# Nanobody design review: a cupin domain interface

The target was a cupin domain from Actinomycetes: MTILVEWPPGHPGLPPHRHSGPSFGYVMEGALRFELEREPERVVEAGGTFWEPGGDVIHHQDGNALSDAPTRFVVTMVCAPGQPMLTVVDEEELKERAHLRAPRPSEG

The starting nanobody, numbered sequentially rather than by an antibody scheme, was: QLQLVESGGGLVQAGGSLRLSCTASGSIPPDGWFRQGPGKEREFVAVIRWGDGSTYYVDSVKGRFTISRDNAKNTLYLQMNSLKSEDTAVYYCAAEDYERRRYAYWGKGTRVTVSS

Here is the predicted structure of the unmutated complex.
Amino acid sequence: MTILVEWPPGHPGLPPHRHSGPSFGYVMEGALRFELEREPERVVEAGGTFWEPGGDVIHHQDGNALSDAPTRFVVTMVCAPGQPMLTVVDEEELKERAHLRAPRPSEG
Amino acid sequence: QLQLVESGGGLVQAGGSLRLSCTASGSIPPDGWFRQGPGKEREFVAVIRWGDGSTYYVDSVKGRFTISRDNAKNTLYLQMNSLKSEDTAVYYCAAEDYERRRYAYWGKGTRVTVSS
Repeated sequence: MTILVEWPPGHPGLPPHRHSGPSFGYVMEGALRFELEREPERVVEAGGTFWEPGGDVIHHQDGNALSDAPTRFVVTMVCAPGQPMLTVVDEEELKERAHLRAPRPSEG
Repeated sequence: QLQLVESGGGLVQAGGSLRLSCTASGSIPPDGWFRQGPGKEREFVAVIRWGDGSTYYVDSVKGRFTISRDNAKNTLYLQMNSLKSEDTAVYYCAAEDYERRRYAYWGKGTRVTVSS
């Protein structure tokens, strides 16, 4: 499934979630916060790409890095047959797996 | 079909408070509030995430607005305190389609007017 996503200014994106298969993205406009479990958060600016393997990996951040402009990006999600495209991770599992999250940047 | 119905809007003086409610008639619960001020595009105000229940706010309302929900009543709330004239807008509740990463379900809005 390929979709165009537009996050309004300041929107945090989806809750922490998993994909059953890989996803690939391209940022058209703005700046996207991108964080996978075991990897530090990074900002993907317009013209940049990202991908994620799916499976057990938690996607922690996919929100708009900009407080004053929208962010627009295209994502292609590949879904394994009979599996959900996306599953939200609950609070209990997030606590259990918190040690797998890379150190977060200081917010100042 | 999913229907979202907002209520609680009205006229209030600056510094006052209002509480907005949004009741859903379907299985998809609302999770976000947006607003559209005069001559402006619709903007994000607040969201409460499913899963961990965390809350996020646009900077202009942080510390003044509180989003909450009552899952038993399938109702989303927005408590608005210390209201300012720039908070004047039509407020919309919304429900997200996570797979399509967009707000696919919207109420018709409730008007909030903040007078000086």

All structures and effects on binding described here were predicted by a model, and none was measured in a laboratory.

## CDR3 and CDR2 against the target's N-terminal strand and loop

Trial 1, E96L, was predicted to strengthen binding greatly. The binder's Glu96, near the start of CDR3, had only grazed target Trp7, on a strand, and Leu14, in the loop that follows. Leucine settled against both, and binder Trp50 and Tyr98 gained contacts with target Pro15 and Leu86, respectively. A nonpolar side chain probably suited this hydrophobic patch better than a carboxylate, which is costly to shield from water. E96L was carried forward in the running best.

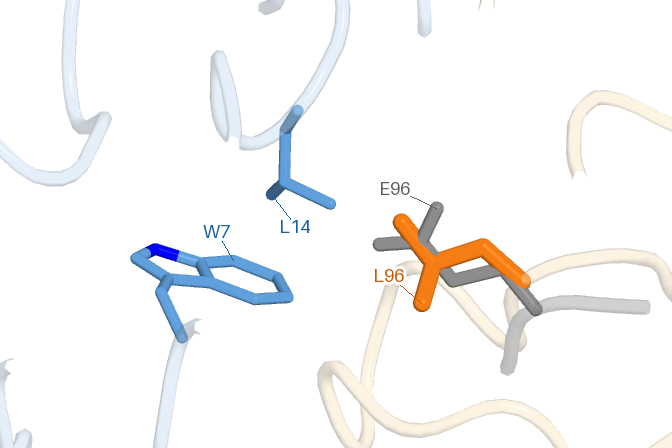
E96L beside target Trp7 and Leu14, with the old side chain in gray, the new one in orange and target residues in blue. In every panel, a dashed line is a polar contact in that particular model; the text counts only contacts that most of the models share.

Trial 2, R100L, was predicted to be neutral. Arginine and leucine at this CDR3 position both made only glancing contact with target Ile3. A hydrophobic side chain presumably had little to offer where so little of it met the target, and the running best kept Arg100.

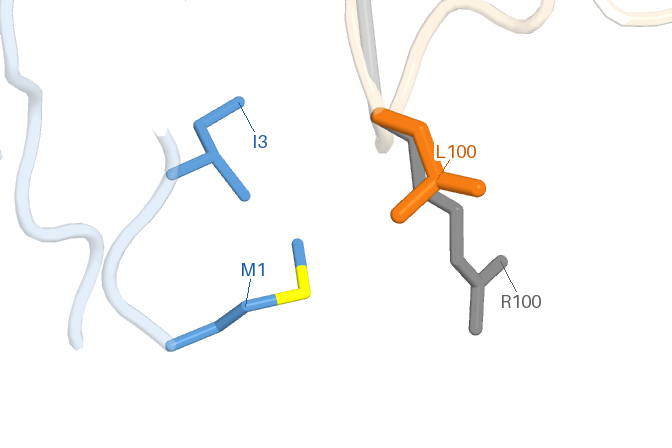
R100L with target Met1 and Ile3.

In trial 3, R49K left predicted binding about the same and was not kept. Arg49, in the binder's CDR2, had rested against target Pro12 and hydrogen-bonded to the backbone of Leu14 and His60. Lysine bonded to the backbone of target Pro12 and Leu14 and lay along both residues and Pro15, while binder Tyr98 lost target Leu86. One long, flexible hydrogen-bond donor seemed able to stand in for another.

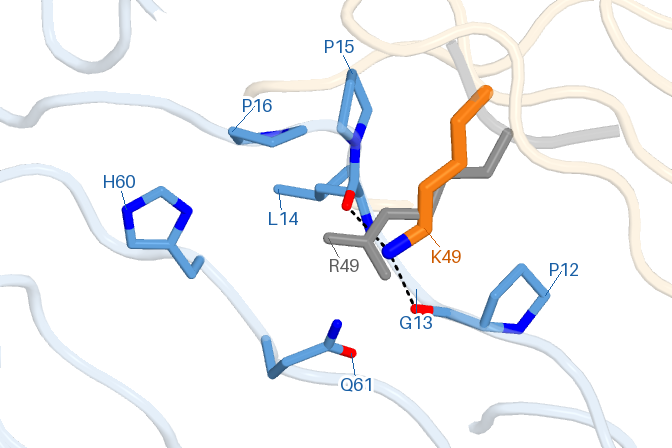
R49K with target Pro12, Leu14, Pro15 and His60.

Trial 4 made R101L, which was also predicted to be neutral. The binder's Arg101 had stretched across target Ile3, Val5, Trp7 and Leu14 and formed a salt bridge with Asp62. Leucine gave up Trp7 and the salt bridge but reached target Met77, and several contacts shifted elsewhere. The even result suggested that nonpolar contact could make up for the charge pair in this largely hydrophobic site. The running best was unchanged.

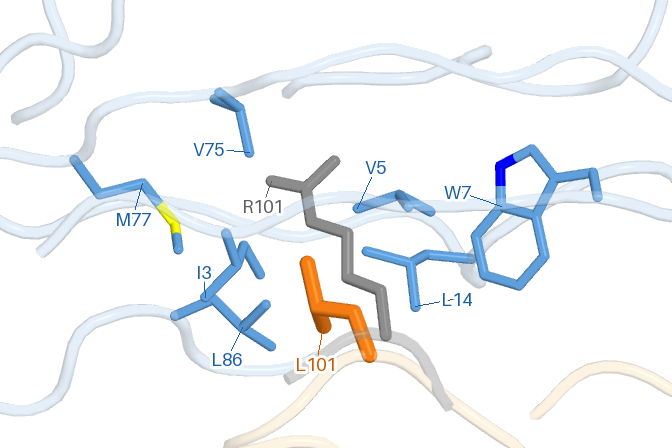
R101L among target Ile3, Val5, Trp7, Leu14 and Met77.

L96Y, in trial 5, was predicted to weaken binding. Tyrosine touched target Trp7 and Leu14 just as leucine had. Elsewhere, binder Arg49 lost its bond to target His60, binder Trp50 left target Pro15, and target Gly10 met binder Phe44 instead of Tyr56. The bulkier ring may have fitted less comfortably, although its own contacts did not explain the result. Leu96 stayed.

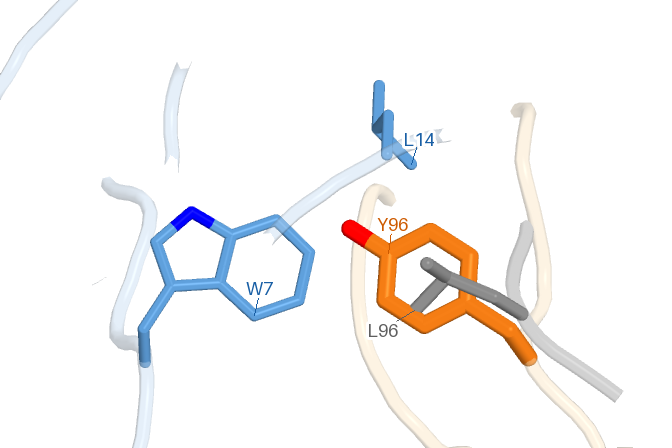
L96Y beside target Trp7 and Leu14.

Trial 6, Y98R, was predicted to be deleterious. Tyr98 of the binder's CDR3 had spanned two segments of the target, Leu14 and Pro15 in the loop and Leu86 and Val88 on a strand. Arginine held only Leu14 and Val88, and binder Trp50 also lost target Pro15. A charged, flexible chain was probably a poorer cover for this nonpolar surface than a flat ring, and Tyr98 was retained.

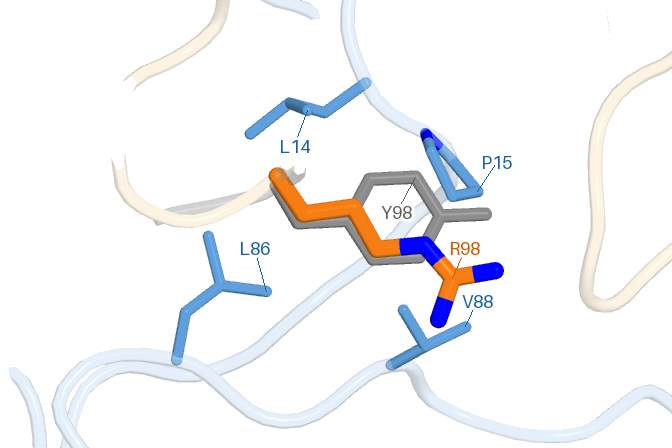
Y98R with target Leu14, Pro15, Leu86 and Val88.

## Around the target loop from His11 to Pro15

In trial 7, V47Q was predicted to be neutral and was set aside. At the edge of the binder's CDR2, glutamine leaned on target Pro12 as valine had. Its neighbors rearranged: binder Phe44 gained target Gly10 and Pro12, binder Arg49 traded target Pro12 and His60 for a backbone bond to Gly13, and binder Trp50 lost target Pro15. These gains and losses may have offset one another.

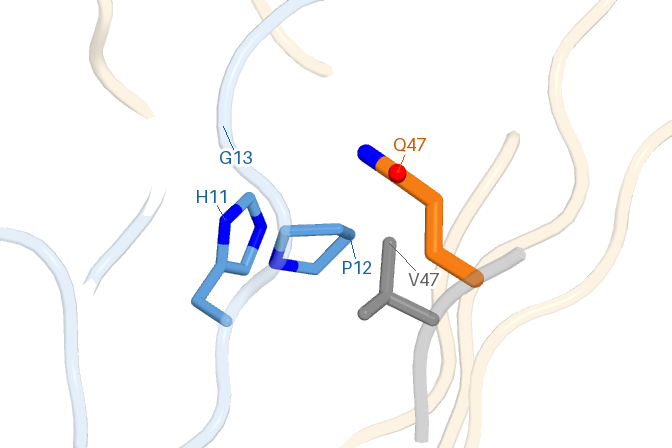
V47Q with target His11, Pro12 and Gly13.

Trial 8, Y103N, was predicted to weaken binding greatly. Tyr103, late in the binder's CDR3, had hydrogen-bonded to target His11, which the much shorter asparagine scarcely reached. Binder Trp50, Tyr56 and Tyr98 also lost contacts with target Pro15, Gly10 and Leu86, respectively. The tyrosine's reach and bulk may have helped seat the binder against the loop, and it remained in the running best.

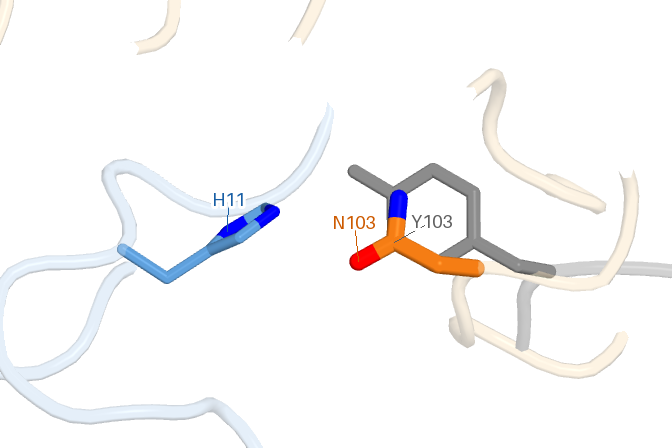
Y103N beside target His11.

Y103E, in trial 9, was predicted to be strongly deleterious as well, and was discarded. Glutamate still hydrogen-bonded to target His11, and the only loss elsewhere was between binder Glu99 and target Met85, so the contacts did not account for so large a drop. A bond to His11 was apparently not enough. The missing ring or the added charge may have been responsible.

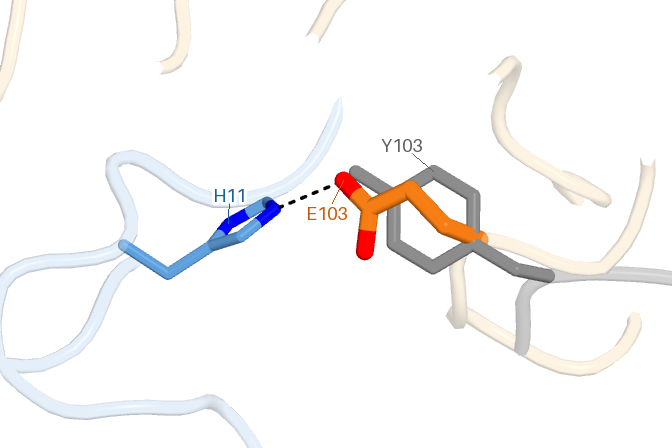
Y103E beside target His11.

Trial 10, Y98F, made no appreciable difference to predicted binding. Phenylalanine preserved the contacts with target Leu14, Pro15 and Val88 but not Leu86, and binder Tyr56 slipped off target Gly10. Set beside Y98R, this suggested that the aromatic ring did the useful work at position 98, while the hydroxyl and the Leu86 contact were dispensable. The running best kept tyrosine.

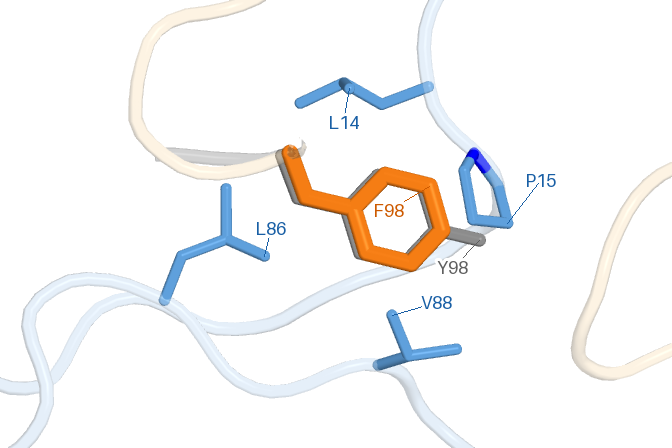
Y98F with target Leu14, Pro15, Leu86 and Val88.

Trial 11 introduced Y103L, and predicted binding weakened sharply. Leucine could not form the hydrogen bond that tyrosine had made with target His11, but the variant could not be placed reliably on the target, so its contacts were unknown. Hydrophobicity alone did not appear to replace the tyrosine, and the substitution was dropped.

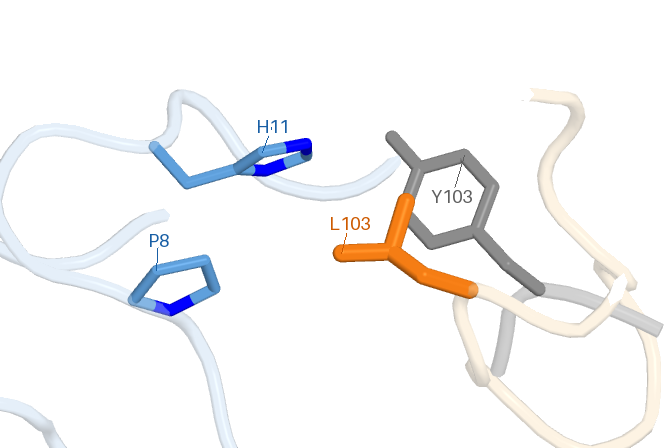
Y103L with target Pro8 and His11.

R49V, in trial 12, was predicted to be neutral. Valine lacked the arginine's hydrogen bonds to the backbone of target Leu14 and His60 and instead sat against Pro12 and Pro15. Binder Asp59 gained a hydrogen bond to target Ser67, while binder Trp50, Tyr56 and Tyr98 lost some contact. Position 49 therefore seemed to need neither a charge nor those backbone bonds, though Arg49 stayed.

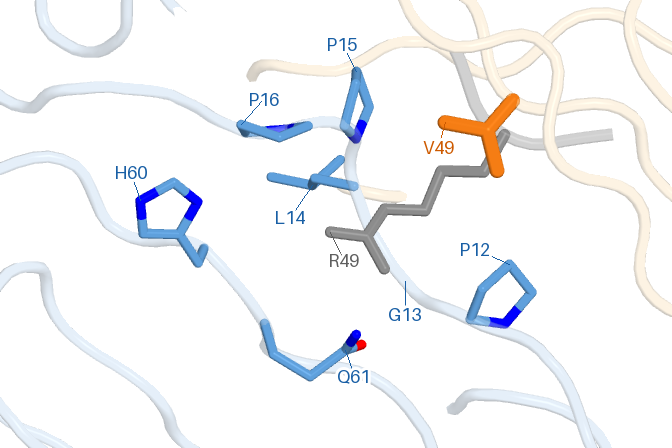
R49V with target Pro12, Leu14, Pro15 and His60.

Trial 13, Y56W, left predicted binding essentially unchanged and was not adopted. In the running best, Tyr56, just past the binder's CDR2 loop, had touched target Pro9 and Gly10 and hydrogen-bonded to the Pro9 backbone. Tryptophan lay against target Pro12 instead, and binder Trp50 and Tyr98 lost target Pro15 and Leu86, respectively. This proline-rich loop apparently offered an aromatic ring more than one comparable resting place.

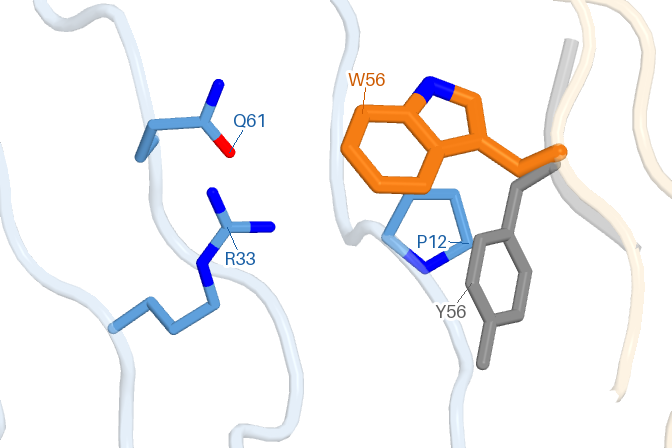
Y56W with target Pro12, Arg33 and Gln61, with the old binder laid onto the new pose.

In trial 14, Y103R was predicted to be strongly deleterious. Arginine is long and can donate hydrogen bonds, but the model found no dependable arrangement of the complex, so nothing could be said of its contact with target His11. Small polar, acidic, aliphatic and basic replacements had all fared badly, which pointed to a need for the tyrosine's ring, perhaps together with its hydroxyl. Tyr103 was kept.

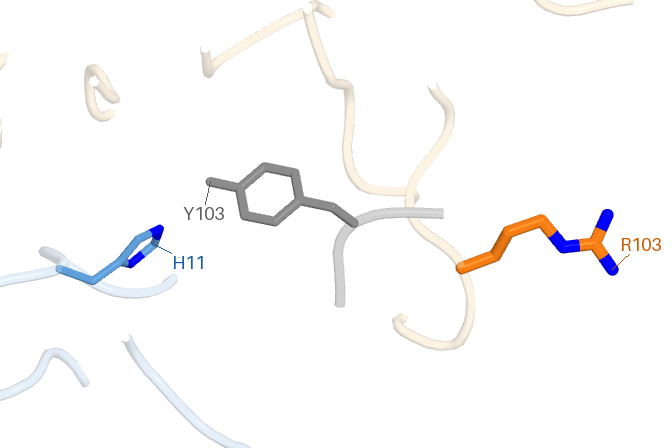
Y103R beside target His11, with the variant laid onto the earlier design's pose.

Trial 15, V47T, was predicted to be neutral. Threonine, branched like valine and similar in size, maintained the contact with target Pro12, and no other contacts changed. Together with V47Q, this implied that binder position 47 tolerated polarity without profiting from it. Valine remained.

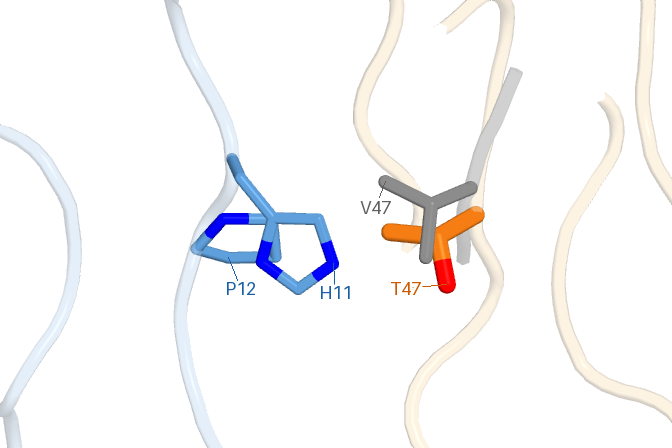
V47T with target His11 and Pro12.

## CDR3 against the target's strands

Trial 16, R101Y, was predicted to be beneficial. Tyrosine kept the arginine's contacts with target Ile3, Val5, Trp7 and Leu14, extended to Met77 and Leu86, and exchanged the Asp62 salt bridge for a hydrogen bond to His19. Binder Tyr56 lost target Gly10. Since leucine had been neutral here, the gain probably came from a ring that covered more of the hydrophobic site while offering its hydroxyl to a polar partner. R101Y joined E96L in the running best.

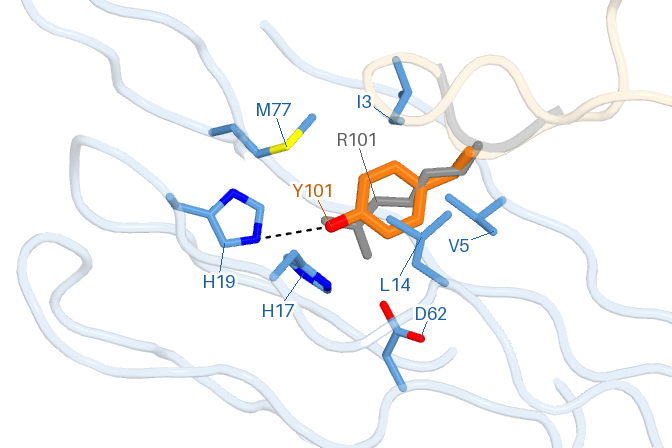
R101Y among target Ile3, Val5, Leu14, His19, Asp62 and Met77.

Against this new running best, Y101N in trial 17 was predicted to weaken binding greatly. Asparagine still touched target Ile3, Val5, Trp7 and Leu14, but lost Met77, Leu86 and the hydrogen bond to His19. A short amide probably left the site underfilled and put polar atoms among nonpolar neighbors. Tyr101 was retained.

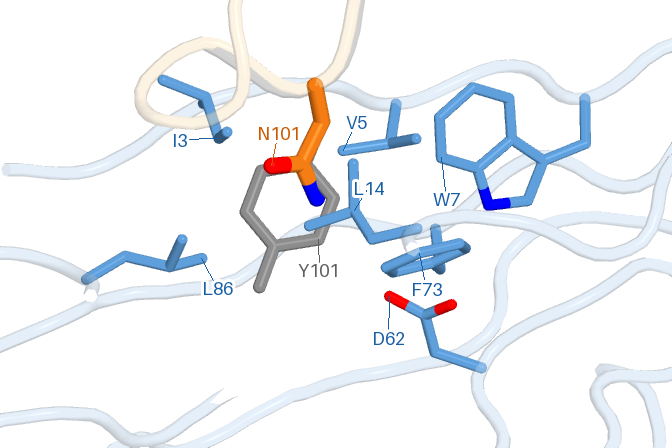
Y101N among target Ile3, Val5, Trp7, Leu14 and Leu86.

## CDR2 beside target Pro15

Trial 18, R49L, was predicted to be neutral and was not kept. Leucine matched the arginine's contacts with target Pro12 and Pro15 while giving up its hydrogen bonds to the backbone of Leu14 and His60. Every side chain tried at binder position 49 had lain against Pro12, so modest nonpolar contact with the loop may have been sufficient there.

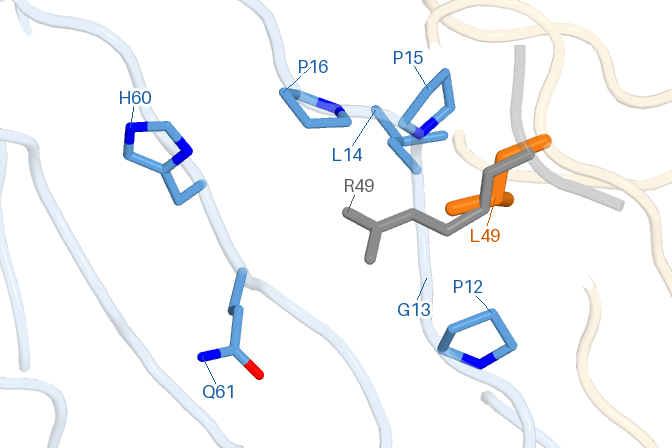
R49L with target Pro12, Leu14, Pro15 and His60.

G51H, in trial 19, left predicted binding about where it was. The binder's Gly51 had formed a backbone-to-backbone hydrogen bond with Glu91, in a target helix. Histidine lost that bond and placed its ring against target Pro15, Pro16 and Leu94. The added surface may have balanced the lost bond, and the running best kept glycine.

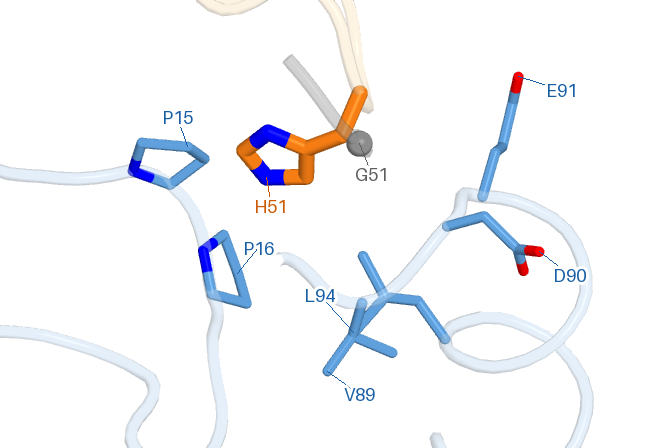
G51H with target Pro15, Pro16, Glu91 and Leu94.

## The whole interface

The best design overall carried E96L and R101Y. It was predicted to bind far better than the starting nanobody, although its interface was modelled with only moderate confidence.

Its sequence was: QLQLVESGGGLVQAGGSLRLSCTASGSIPPDGWFRQGPGKEREFVAVIRWGDGSTYYVDSVKGRFTISRDNAKNTLYLQMNSLKSEDTAVYYCAALDYERYRYAYWGKGTRVTVSS

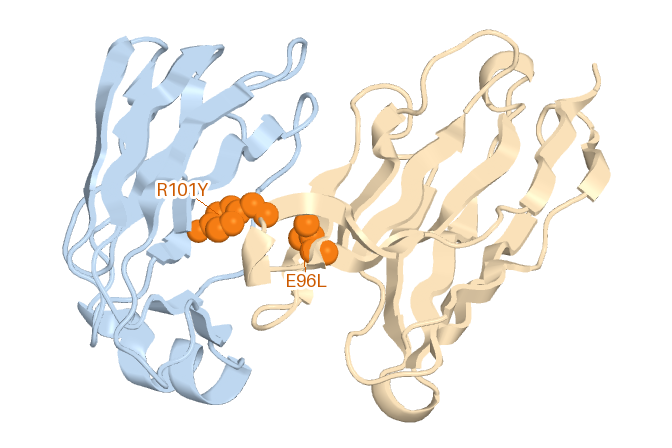
The final complex, with the target in pale blue, the binder in pale orange and the side chains introduced by E96L and R101Y as orange spheres.

The predictions favored an interface carried by CDR3 positions 96, 98, 101 and 103. At binder position 96, leucine against target Trp7 did better than either glutamate or the bulkier tyrosine. Position 98 suited an aromatic ring, tyrosine or phenylalanine, over target Pro15 and Val88. Position 101 did best with tyrosine, which covered the target's hydrophobic strand residues and hydrogen-bonded to His19. At position 103, beside target His11, nothing tried could replace tyrosine.

In and around CDR2, binder positions 47, 49, 51 and 56 accepted the substitutions tried without predicted gain, as did position 100 in CDR3. The predictions argued against glutamate at 96, arginine at 98, a small polar residue at 101 and the removal of Tyr103. Overall, they favored well-fitted nonpolar and aromatic side chains on the target's hydrophobic surface over charged ones.